The starting design is a nanobody modelled against a DUF4232 domain-containing protein from Streptomycetaceae, where it lies across several strands and their neighbouring loops.

Target: MGLRAAAVYVTNCGTSPRKVSGYPLTHVLDEDLNRVEVTVHQGSSITTGIDDPAPTTVELAPGQRATATLVWRNTVTDATVVATTGAFVEITPAKGAPPQLTPMMVDLGNTGKLDVTAWRRSAD

Starting design: EVQLVESGGGLVQAGGSLRLSCAASGSIGSIEAMGWYRQAPGKQRVVVASILDDGKTSYSNSVKGRFTISRDNAKNTVYLQMNSLKPEDTAVYYCWLYLENKTNYWGQGTQVTVSS

A model of the two together, with the target as the first chain:
Amino acid sequence: MGLRAAAVYVTNCGTSPRKVSGYPLTHVLDEDLNRVEVTVHQGSSITTGIDDPAPTTVELAPGQRATATLVWRNTVTDATVVATTGAFVEITPAKGAPPQLTPMMVDLGNTGKLDVTAWRRSAD
Amino acid sequence: EVQLVESGGGLVQAGGSLRLSCAASGSIGSIEAMGWYRQAPGKQRVVVASILDDGKTSYSNSVKGRFTISRDNAKNTVYLQMNSLKPEDTAVYYCWLYLENKTNYWGQGTQVTVSS
């Protein structure tokens, strides 16, 4: 089947409440830290088995974190298109915020697509 | 609470070398990854180099072969040895770390200026 999912997080490490909303700006990087060409789709178009809420504003007290889920398939469907594998995911939590790099193998096959869910409060 | 302190920036002539250091202190726990970003004037902040807890390194194509990242796990310190510097390397360099608990921290940045 080739279905893959992984969580990403943003933590409020400050001393006052912070807000995140919408979807994380997401890029996949290879081992050379180049952006991998991938279409990032907001909301899960690949599966209905994950928590895929409508985008809202999530308020984070100090120490709280938000999470989003990345979903993709490791499928090779076109013999003429080279499979790609990311080594990192780069997440920008909000416009103007610094990006954060997450080491993560993202074995896209040759699908060229990655879904990301909206921010939601992490149980933690 | 985690603090990152960068050092080693400055002005250097093209072809020269600088070594950046970034020491992490506070309630750190386990550091999964460390690295360096840079932001040139008028540009977005971009990743330059990273090093994982197992020692695996990654470099952007613009610096590969000229820059070397390393870490001293006992001191929670990451280094960036920058050789063969070019004017295009002029930027504020930010160190960055990613903890096993999925939290990111950033330094305040150190200016590197490469004159021709």

Numbering runs sequentially along each chain. The binder's CDR2 and nearby framework cover target Leu33 and Phe88, while CDR3 reaches target Tyr9, Thr11, Cys13, Arg65 and the stretch from Gln100 to Pro103. In the framework, Tyr37 hydrogen-bonds to target Glu90, Lys64 forms a salt bridge with target Asp32, and Trp106 rests on target Pro98 and Pro99.

All structures and binding changes here are computed predictions, not measurements. Each mutant is built on and compared with the running best, initially the starting design.

Problem: Binder Ser50 and Ser58 touch target Phe88, and Ser58 also meets target Leu33 and hydrogen-bonds to the Glu31 backbone. Binder Asn101 bonds through its backbone to target Arg65. Does a mutant with Ser50 to Asn, Ser58 to Ala and Asn101 to Gly gain or lose predicted affinity?

Solution: It loses a great deal of predicted affinity and cannot be placed reliably on the target. Alanine lacks serine's hydrogen-bonding hydroxyl and glycine may loosen CDR3, but neither effect is isolated.

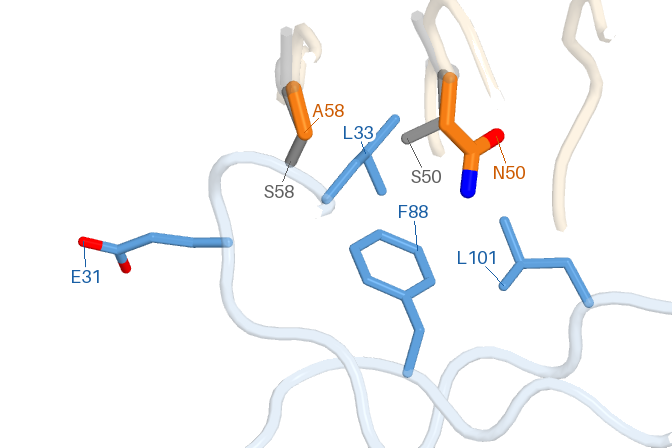
Ser58 to Ala and Ser50 to Asn near target Glu31, Leu33 and Phe88, with old side chains gray, new ones orange and target residues blue. Dashes in these pictures mark polar contacts in a single prediction; the text goes by what most predictions agree on, which may be fewer bonds.

Problem: Binder Ala33 grazes target Pro103, and binder Asn104 lies against target Gln100. What consequence do Ala33 to Val and Asn104 to Arg have?

Solution: Predicted binding becomes much weaker. The complex is too uncertain to show new contacts, though the long, charged arginine may be hard to accommodate.

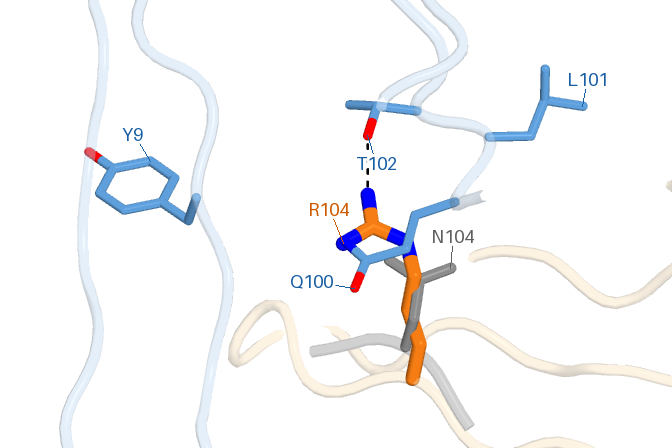
Asn104 to Arg near target Tyr9, Gln100, Leu101 and Thr102.

Problem: Binder Ser50 meets target Phe88, binder Ser58 meets target Glu31, Leu33 and Phe88, and binder Trp96 covers target Leu101. Are Ser50 to Met, Ser58 to Val and Trp96 to His deleterious together?

Solution: Yes, they are predicted to be deleterious. Binder Met50, Val47 and Tyr37 gain contact with target Leu101, but His96 hardly reaches it. Val58 loses the bond to target Glu31, and Tyr37 leaves target Pro99. The new contacts apparently fail to repay the losses.

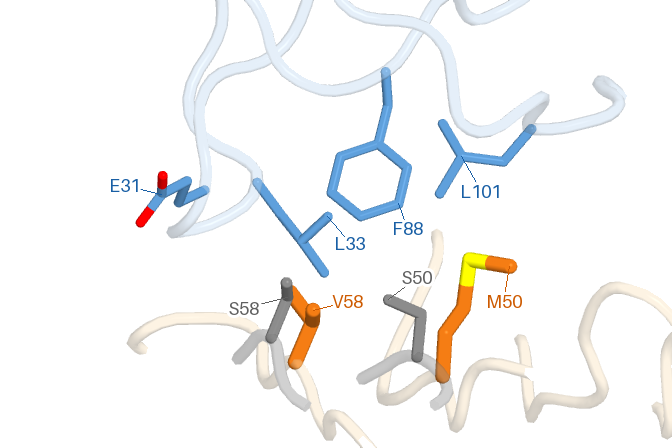
Ser58 to Val and Ser50 to Met near target Glu31, Leu33, Phe88 and Leu101.

Problem: Binder Glu32 and Ala33 only brush target Pro103. Is affinity expected to rise or fall with Glu32 to Leu and Ala33 to Val?

Solution: It is expected to fall sharply. Both new side chains settle against target Pro103, while binder Leu52 loses its contact there. They may be displacing a more useful partner.

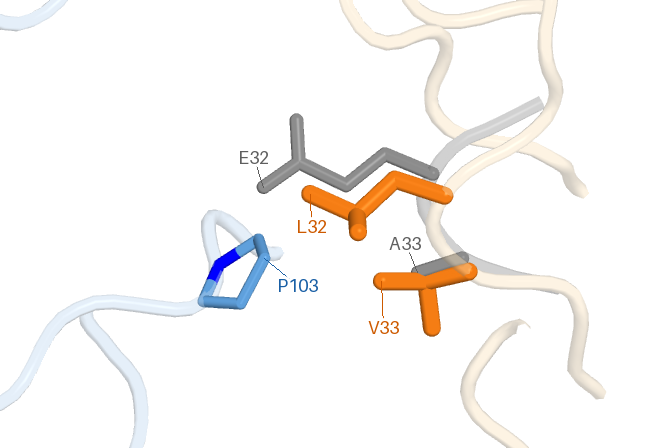
Ala33 to Val and Glu32 to Leu beside target Pro103.

Problem: Binder Tyr59 skims target Glu31, Asp32 and Leu33, and binder Trp96 rests on target Leu101. What do Tyr59 to Met and Trp96 to Val do to binding?

Solution: Modelled binding becomes far weaker. No dependable arrangement emerges, so contacts cannot explain the loss.

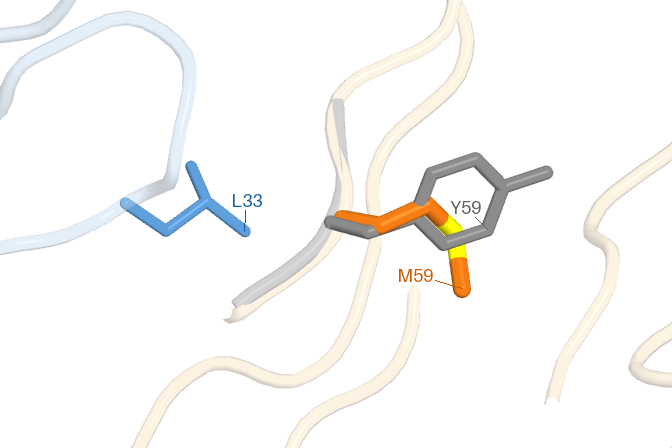
Tyr59 to Met beside target Leu33.

Problem: Binder Trp96, Asn101 and Asn104 contact target Leu101, Arg65 and Gln100, respectively. Is it harmful to combine Trp96 to Val, Asn101 to Glu and Asn104 to Leu?

Solution: Yes, the predicted harm is large, and the binder's placement becomes uncertain. Glutamate looks like a partner for target Arg65, but the original bond uses the binder's backbone, so the side chain need not point toward the arginine.

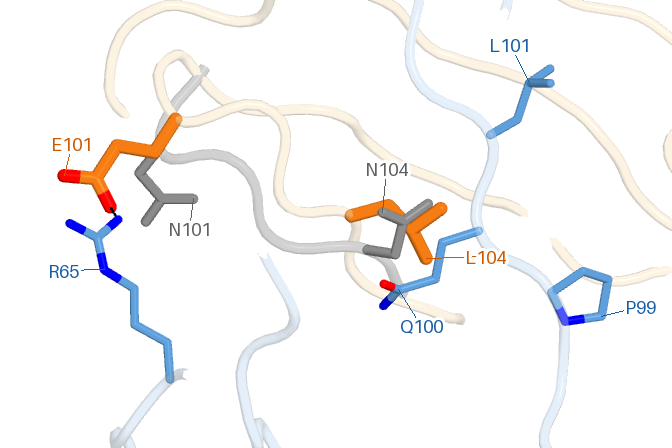
Asn104 to Leu and Asn101 to Glu near target Arg65, Gln100 and Leu101.

Problem: Binder Ser50 and Ser58 share target Phe88, with Ser58 also reaching target Glu31 and Leu33. Does the mutant with Ser50 to Asp and Ser58 to Thr gain or lose predicted affinity?

Solution: Predicted affinity drops steeply, with no trustworthy binding geometry. One plausible cost is pressing aspartate's charge against a hydrophobic ring.

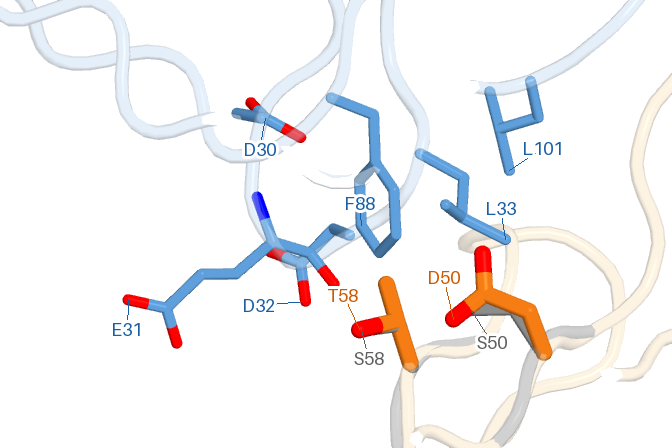
Ser58 to Thr and Ser50 to Asp, overlaid on the earlier design's pose, near target Glu31, Leu33 and Phe88.

Problem: Binder Leu52 leans on target Pro103, and binder Asn104 on target Gln100. What follows from Leu52 to Asp and Asn104 to Leu?

Solution: Computed binding becomes much weaker, and the interface is unresolved. Both swaps may be mismatched, since one offers a charge to nonpolar proline and the other a hydrocarbon to polar glutamine.

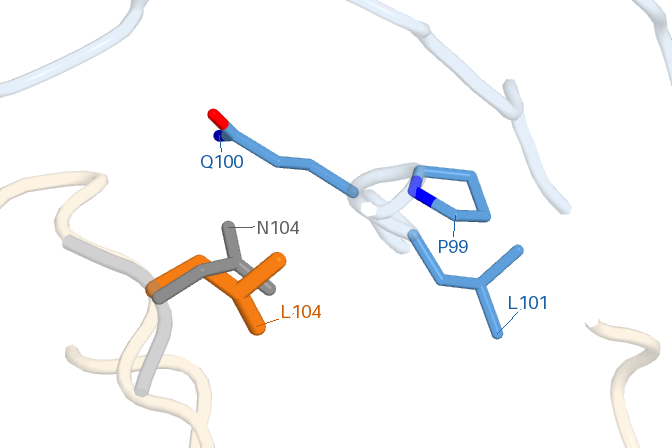
Asn104 to Leu near target Pro99, Gln100 and Leu101.

Problem: Binder Leu52 and Asn104 touch target Pro103 and Gln100, respectively, while binder Ser58 touches target Glu31, Leu33 and Phe88. Are Leu52 to Tyr, Ser58 to Asn and Asn104 to Thr deleterious?

Solution: Yes, strongly so in the prediction. Yet all these contacts survive, including the hydrogen bond to target Glu31. Binder Tyr52 even adds target Phe88, and binder Tyr37 adds target Leu101. The contacts leave this result unexplained.

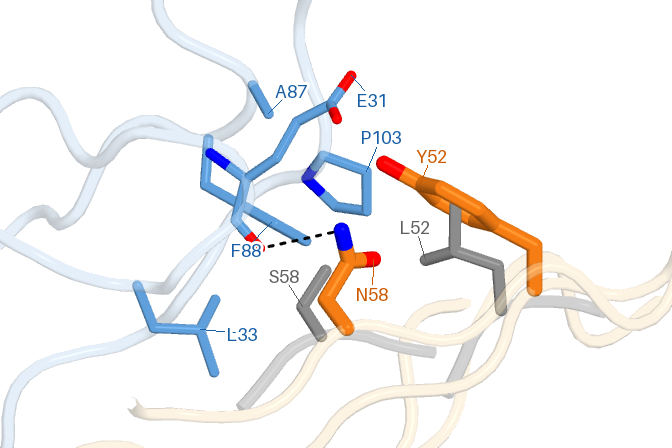
Ser58 to Asn and Leu52 to Tyr near target Glu31, Leu33, Phe88 and Pro103.

Problem: Binder Ser50 sits against target Phe88, and binder Tyr59 lightly meets target Glu31 through Leu33. Do Ser50 to Phe and Tyr59 to Trp raise or lower predicted affinity?

Solution: They lower predicted affinity greatly, leaving no convincing docked position. The space beside target Phe88 may be too tight for another ring.

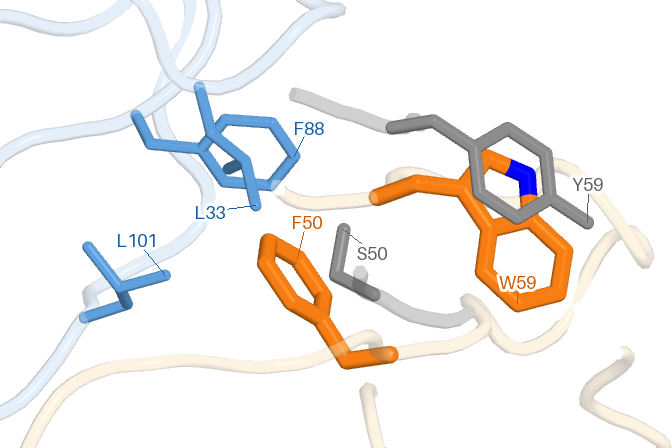
Ser50 to Phe and Tyr59 to Trp near target Leu33, Phe88 and Leu101.

Problem: Binder Ala33 just reaches target Pro103, and binder Asn104 contacts target Gln100. What consequence do Ala33 to Lys and Asn104 to Asp have?

Solution: Binding is predicted to become far weaker, and the binder's orientation is unclear. Both mutations bring charges to an uncharged stretch of the target, where shedding water may be costly.

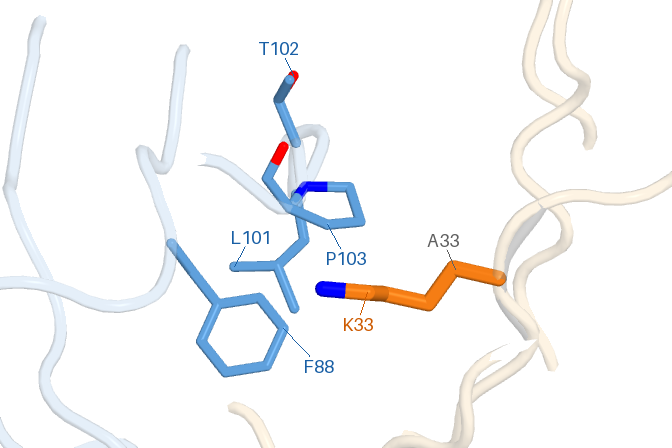
Ala33 to Lys, overlaid on the earlier design's pose, near target Phe88, Leu101, Thr102 and Pro103.

Problem: Binder Glu32 grazes target Pro103, binder Tyr59 skims target Glu31 through Leu33, and binder Lys102 lies on target Tyr9. Are Glu32 to Lys, Tyr59 to Val and Lys102 to His deleterious?

Solution: No, they are predicted to be advantageous, and all three enter the running best. Lys32 and Val59 remain marginal contacts, and His102 stays on target Tyr9. Histidine may suit that aromatic neighbour, but the contacts change too little to identify a cause.

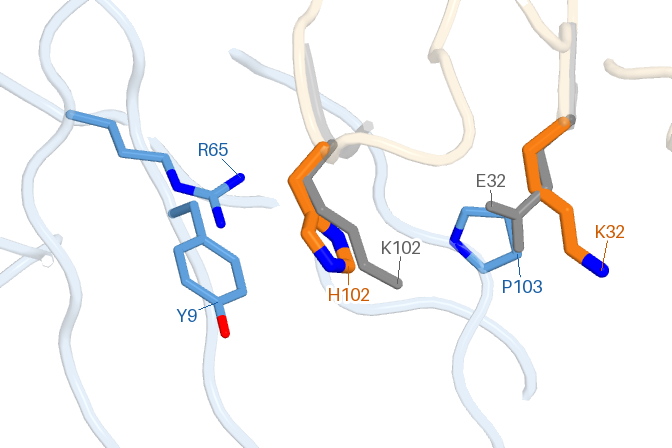
Lys102 to His and Glu32 to Lys near target Tyr9, Arg65 and Pro103.

Problem: Binder Ala33 still only brushes target Pro103, and binder Asn104 rests on target Gln100. Does the mutant with Ala33 to Gln and Asn104 to Tyr gain or lose predicted affinity?

Solution: It gains predicted affinity and becomes the running best. Binder Gln33 and Lys32 now press against target Pro103. Tyr104 lies along target Gln100 and Leu101, hydrogen-bonding to the backbone of Leu101 and Thr102 and to the Thr102 side chain. A ring tipped with a hydroxyl probably suits this strand by combining packing with polar bonds, though Gln33 may share the credit.

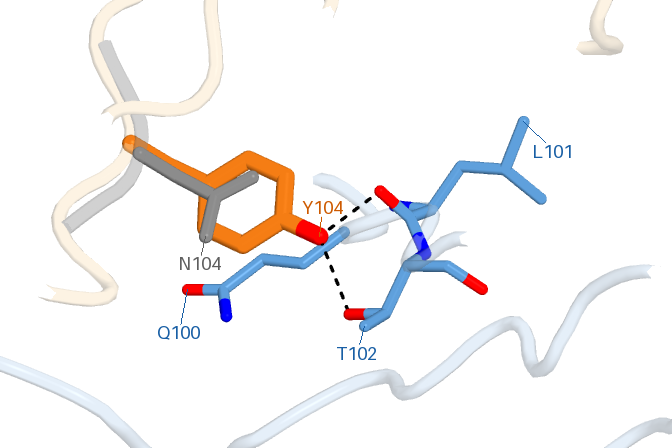
Asn104 to Tyr beside target Gln100, Leu101 and Thr102.

Problem: Binder Leu52 meets target Pro103, binder Ser58 meets target Glu31, Leu33 and Phe88, and binder Tyr104 engages target Gln100 through Thr102. How do Leu52 to Val, Ser58 to Gly and Tyr104 to Asp affect binding?

Solution: Predicted binding becomes much weaker, with no reliable complex. All three side chains shrink, which probably strips packing from several patches at once.

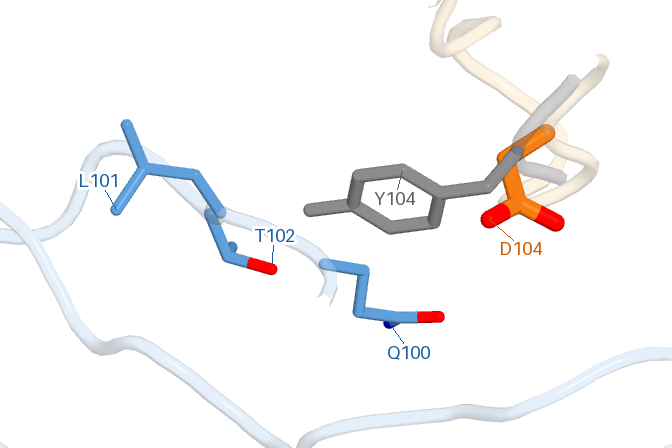
Tyr104 to Asp beside target Gln100, Leu101 and Thr102.

Problem: Binder Gln33 rests on target Pro103, and binder Tyr104 runs along target Gln100 through Thr102. Are Gln33 to Glu and Tyr104 to Gly deleterious?

Solution: Yes, modelled binding suffers. Glu33 keeps the proline contact, but Gly104 only grazes target Cys13 and Gln100. Losing tyrosine's packing and hydrogen bonds is the likely cost, although the added charge may contribute.

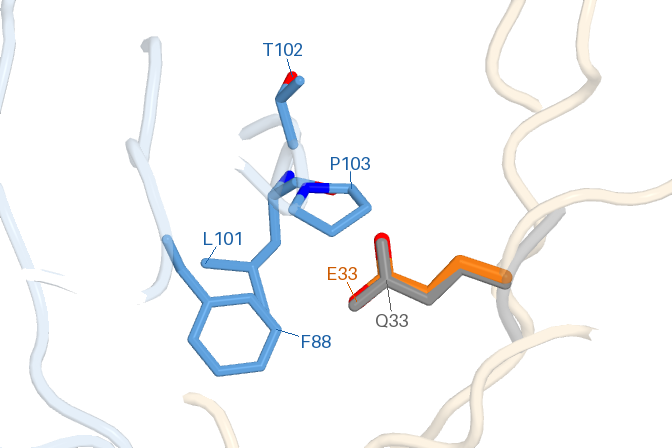
Gln33 to Glu near target Phe88, Leu101, Thr102 and Pro103.

Problem: Binder Ser58 bonds to the target's Glu31 backbone and touches its Leu33 and Phe88, while binder Trp96 covers target Leu101. Is affinity expected to rise or fall with Ser58 to Phe and Trp96 to Asp?

Solution: It is expected to rise, and both mutations join the running best. Phe58 gives up the hydrogen bond but lies against all three target residues, while Asp96 scarcely reaches target Leu101. Binder Tyr37, Leu52 and Ser60 gain packing with target Glu90, Phe88 and Leu33, respectively. Better coverage of the hydrophobic patch plausibly outweighs the losses, but neither mutation is tested alone.

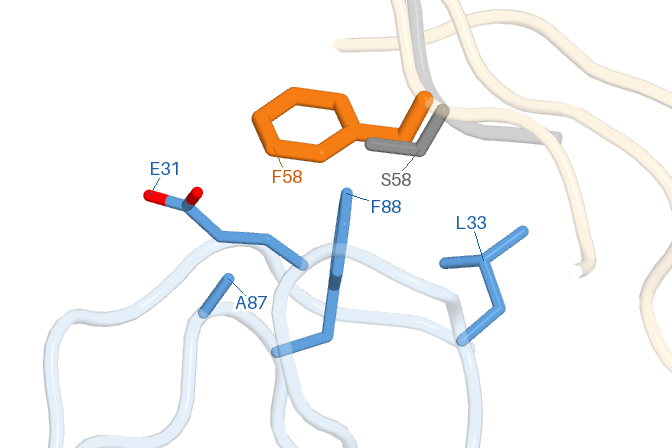
Ser58 to Phe near target Glu31, Leu33, Ala87 and Phe88.

Problem: Binder Lys32 touches target Pro103, binder Tyr98 touches target Thr102 and Pro103, and binder Tyr105 touches target Cys13. What consequence do Lys32 to Arg, Tyr98 to Trp and Tyr105 to Lys have?

Solution: Computed binding becomes far weaker. None of the new residues keeps a consistent target contact, and binder Tyr37 and Thr103 lose their packing against target Glu90 and Thr11, respectively. Such scattered losses suggest that the whole binder shifts.

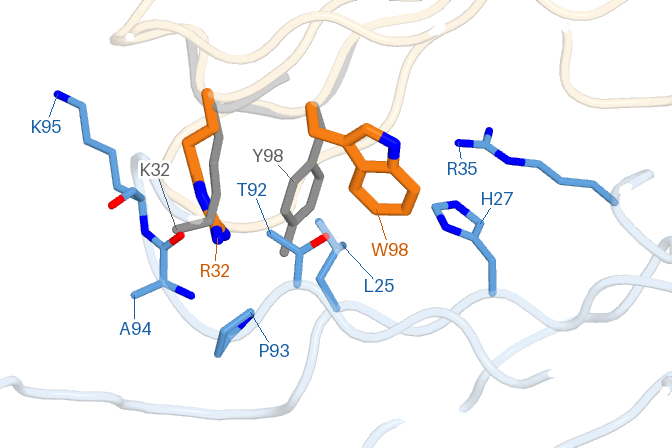
Tyr98 to Trp and Lys32 to Arg, with the old binder overlaid on the new pose, near target Leu25, His27, Arg35 and Thr92 through Lys95.

The best design overall carries Glu32 to Lys, Ala33 to Gln, Ser58 to Phe, Tyr59 to Val, Trp96 to Asp, Lys102 to His and Asn104 to Tyr. It is predicted to bind far better than the start, through a confidently modelled interface.

Final design: EVQLVESGGGLVQAGGSLRLSCAASGSIGSIKQMGWYRQAPGKQRVVVASILDDGKTFVSNSVKGRFTISRDNAKNTVYLQMNSLKPEDTAVYYCDLYLENHTYYWGQGTQVTVSS

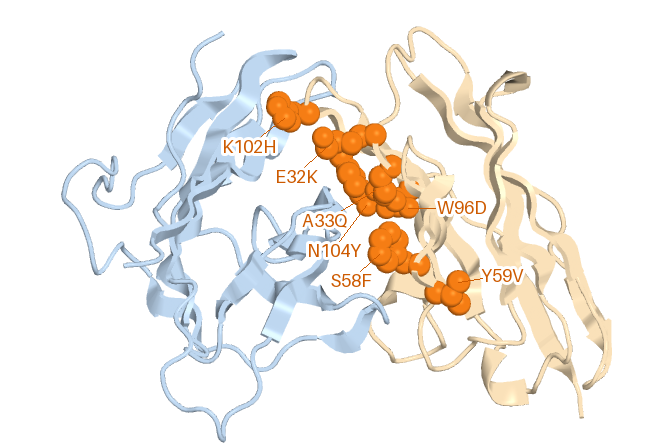
The final complex, with the target pale blue, the binder pale orange and side chains that differ from the start as orange spheres.

The predictions favor a binder that covers two neighbouring surfaces. At target Leu33 and Phe88, they favor aromatic Phe58, supported by small Ser50 and aliphatic Val47 and Leu52. Along target Gln100 to Pro103, they favor Tyr104 for packing and backbone hydrogen bonding, with binder Lys32, Gln33, Leu52 and Tyr98 gathered around the proline. Binder His102, Thr103 and Tyr105 extend the interface over target Tyr9, Thr11 and Cys13. Framework Tyr37, Lys64 and Trp106 keep their contacts, though no mutant tests them. Neither tryptophan at binder position 96 nor a hydrogen bond from position 58 appears essential.

The predictions disfavor every mutant that replaces binder Ser50 or Leu52, that puts anything tried other than tyrosine at position 104, or that puts valine or a charged residue at position 33. They also disfavor changing binder Lys32, Tyr98 and Tyr105 together. Because the mutations always come in groups, these are warnings about combinations, and added contacts alone do not ensure better predicted binding.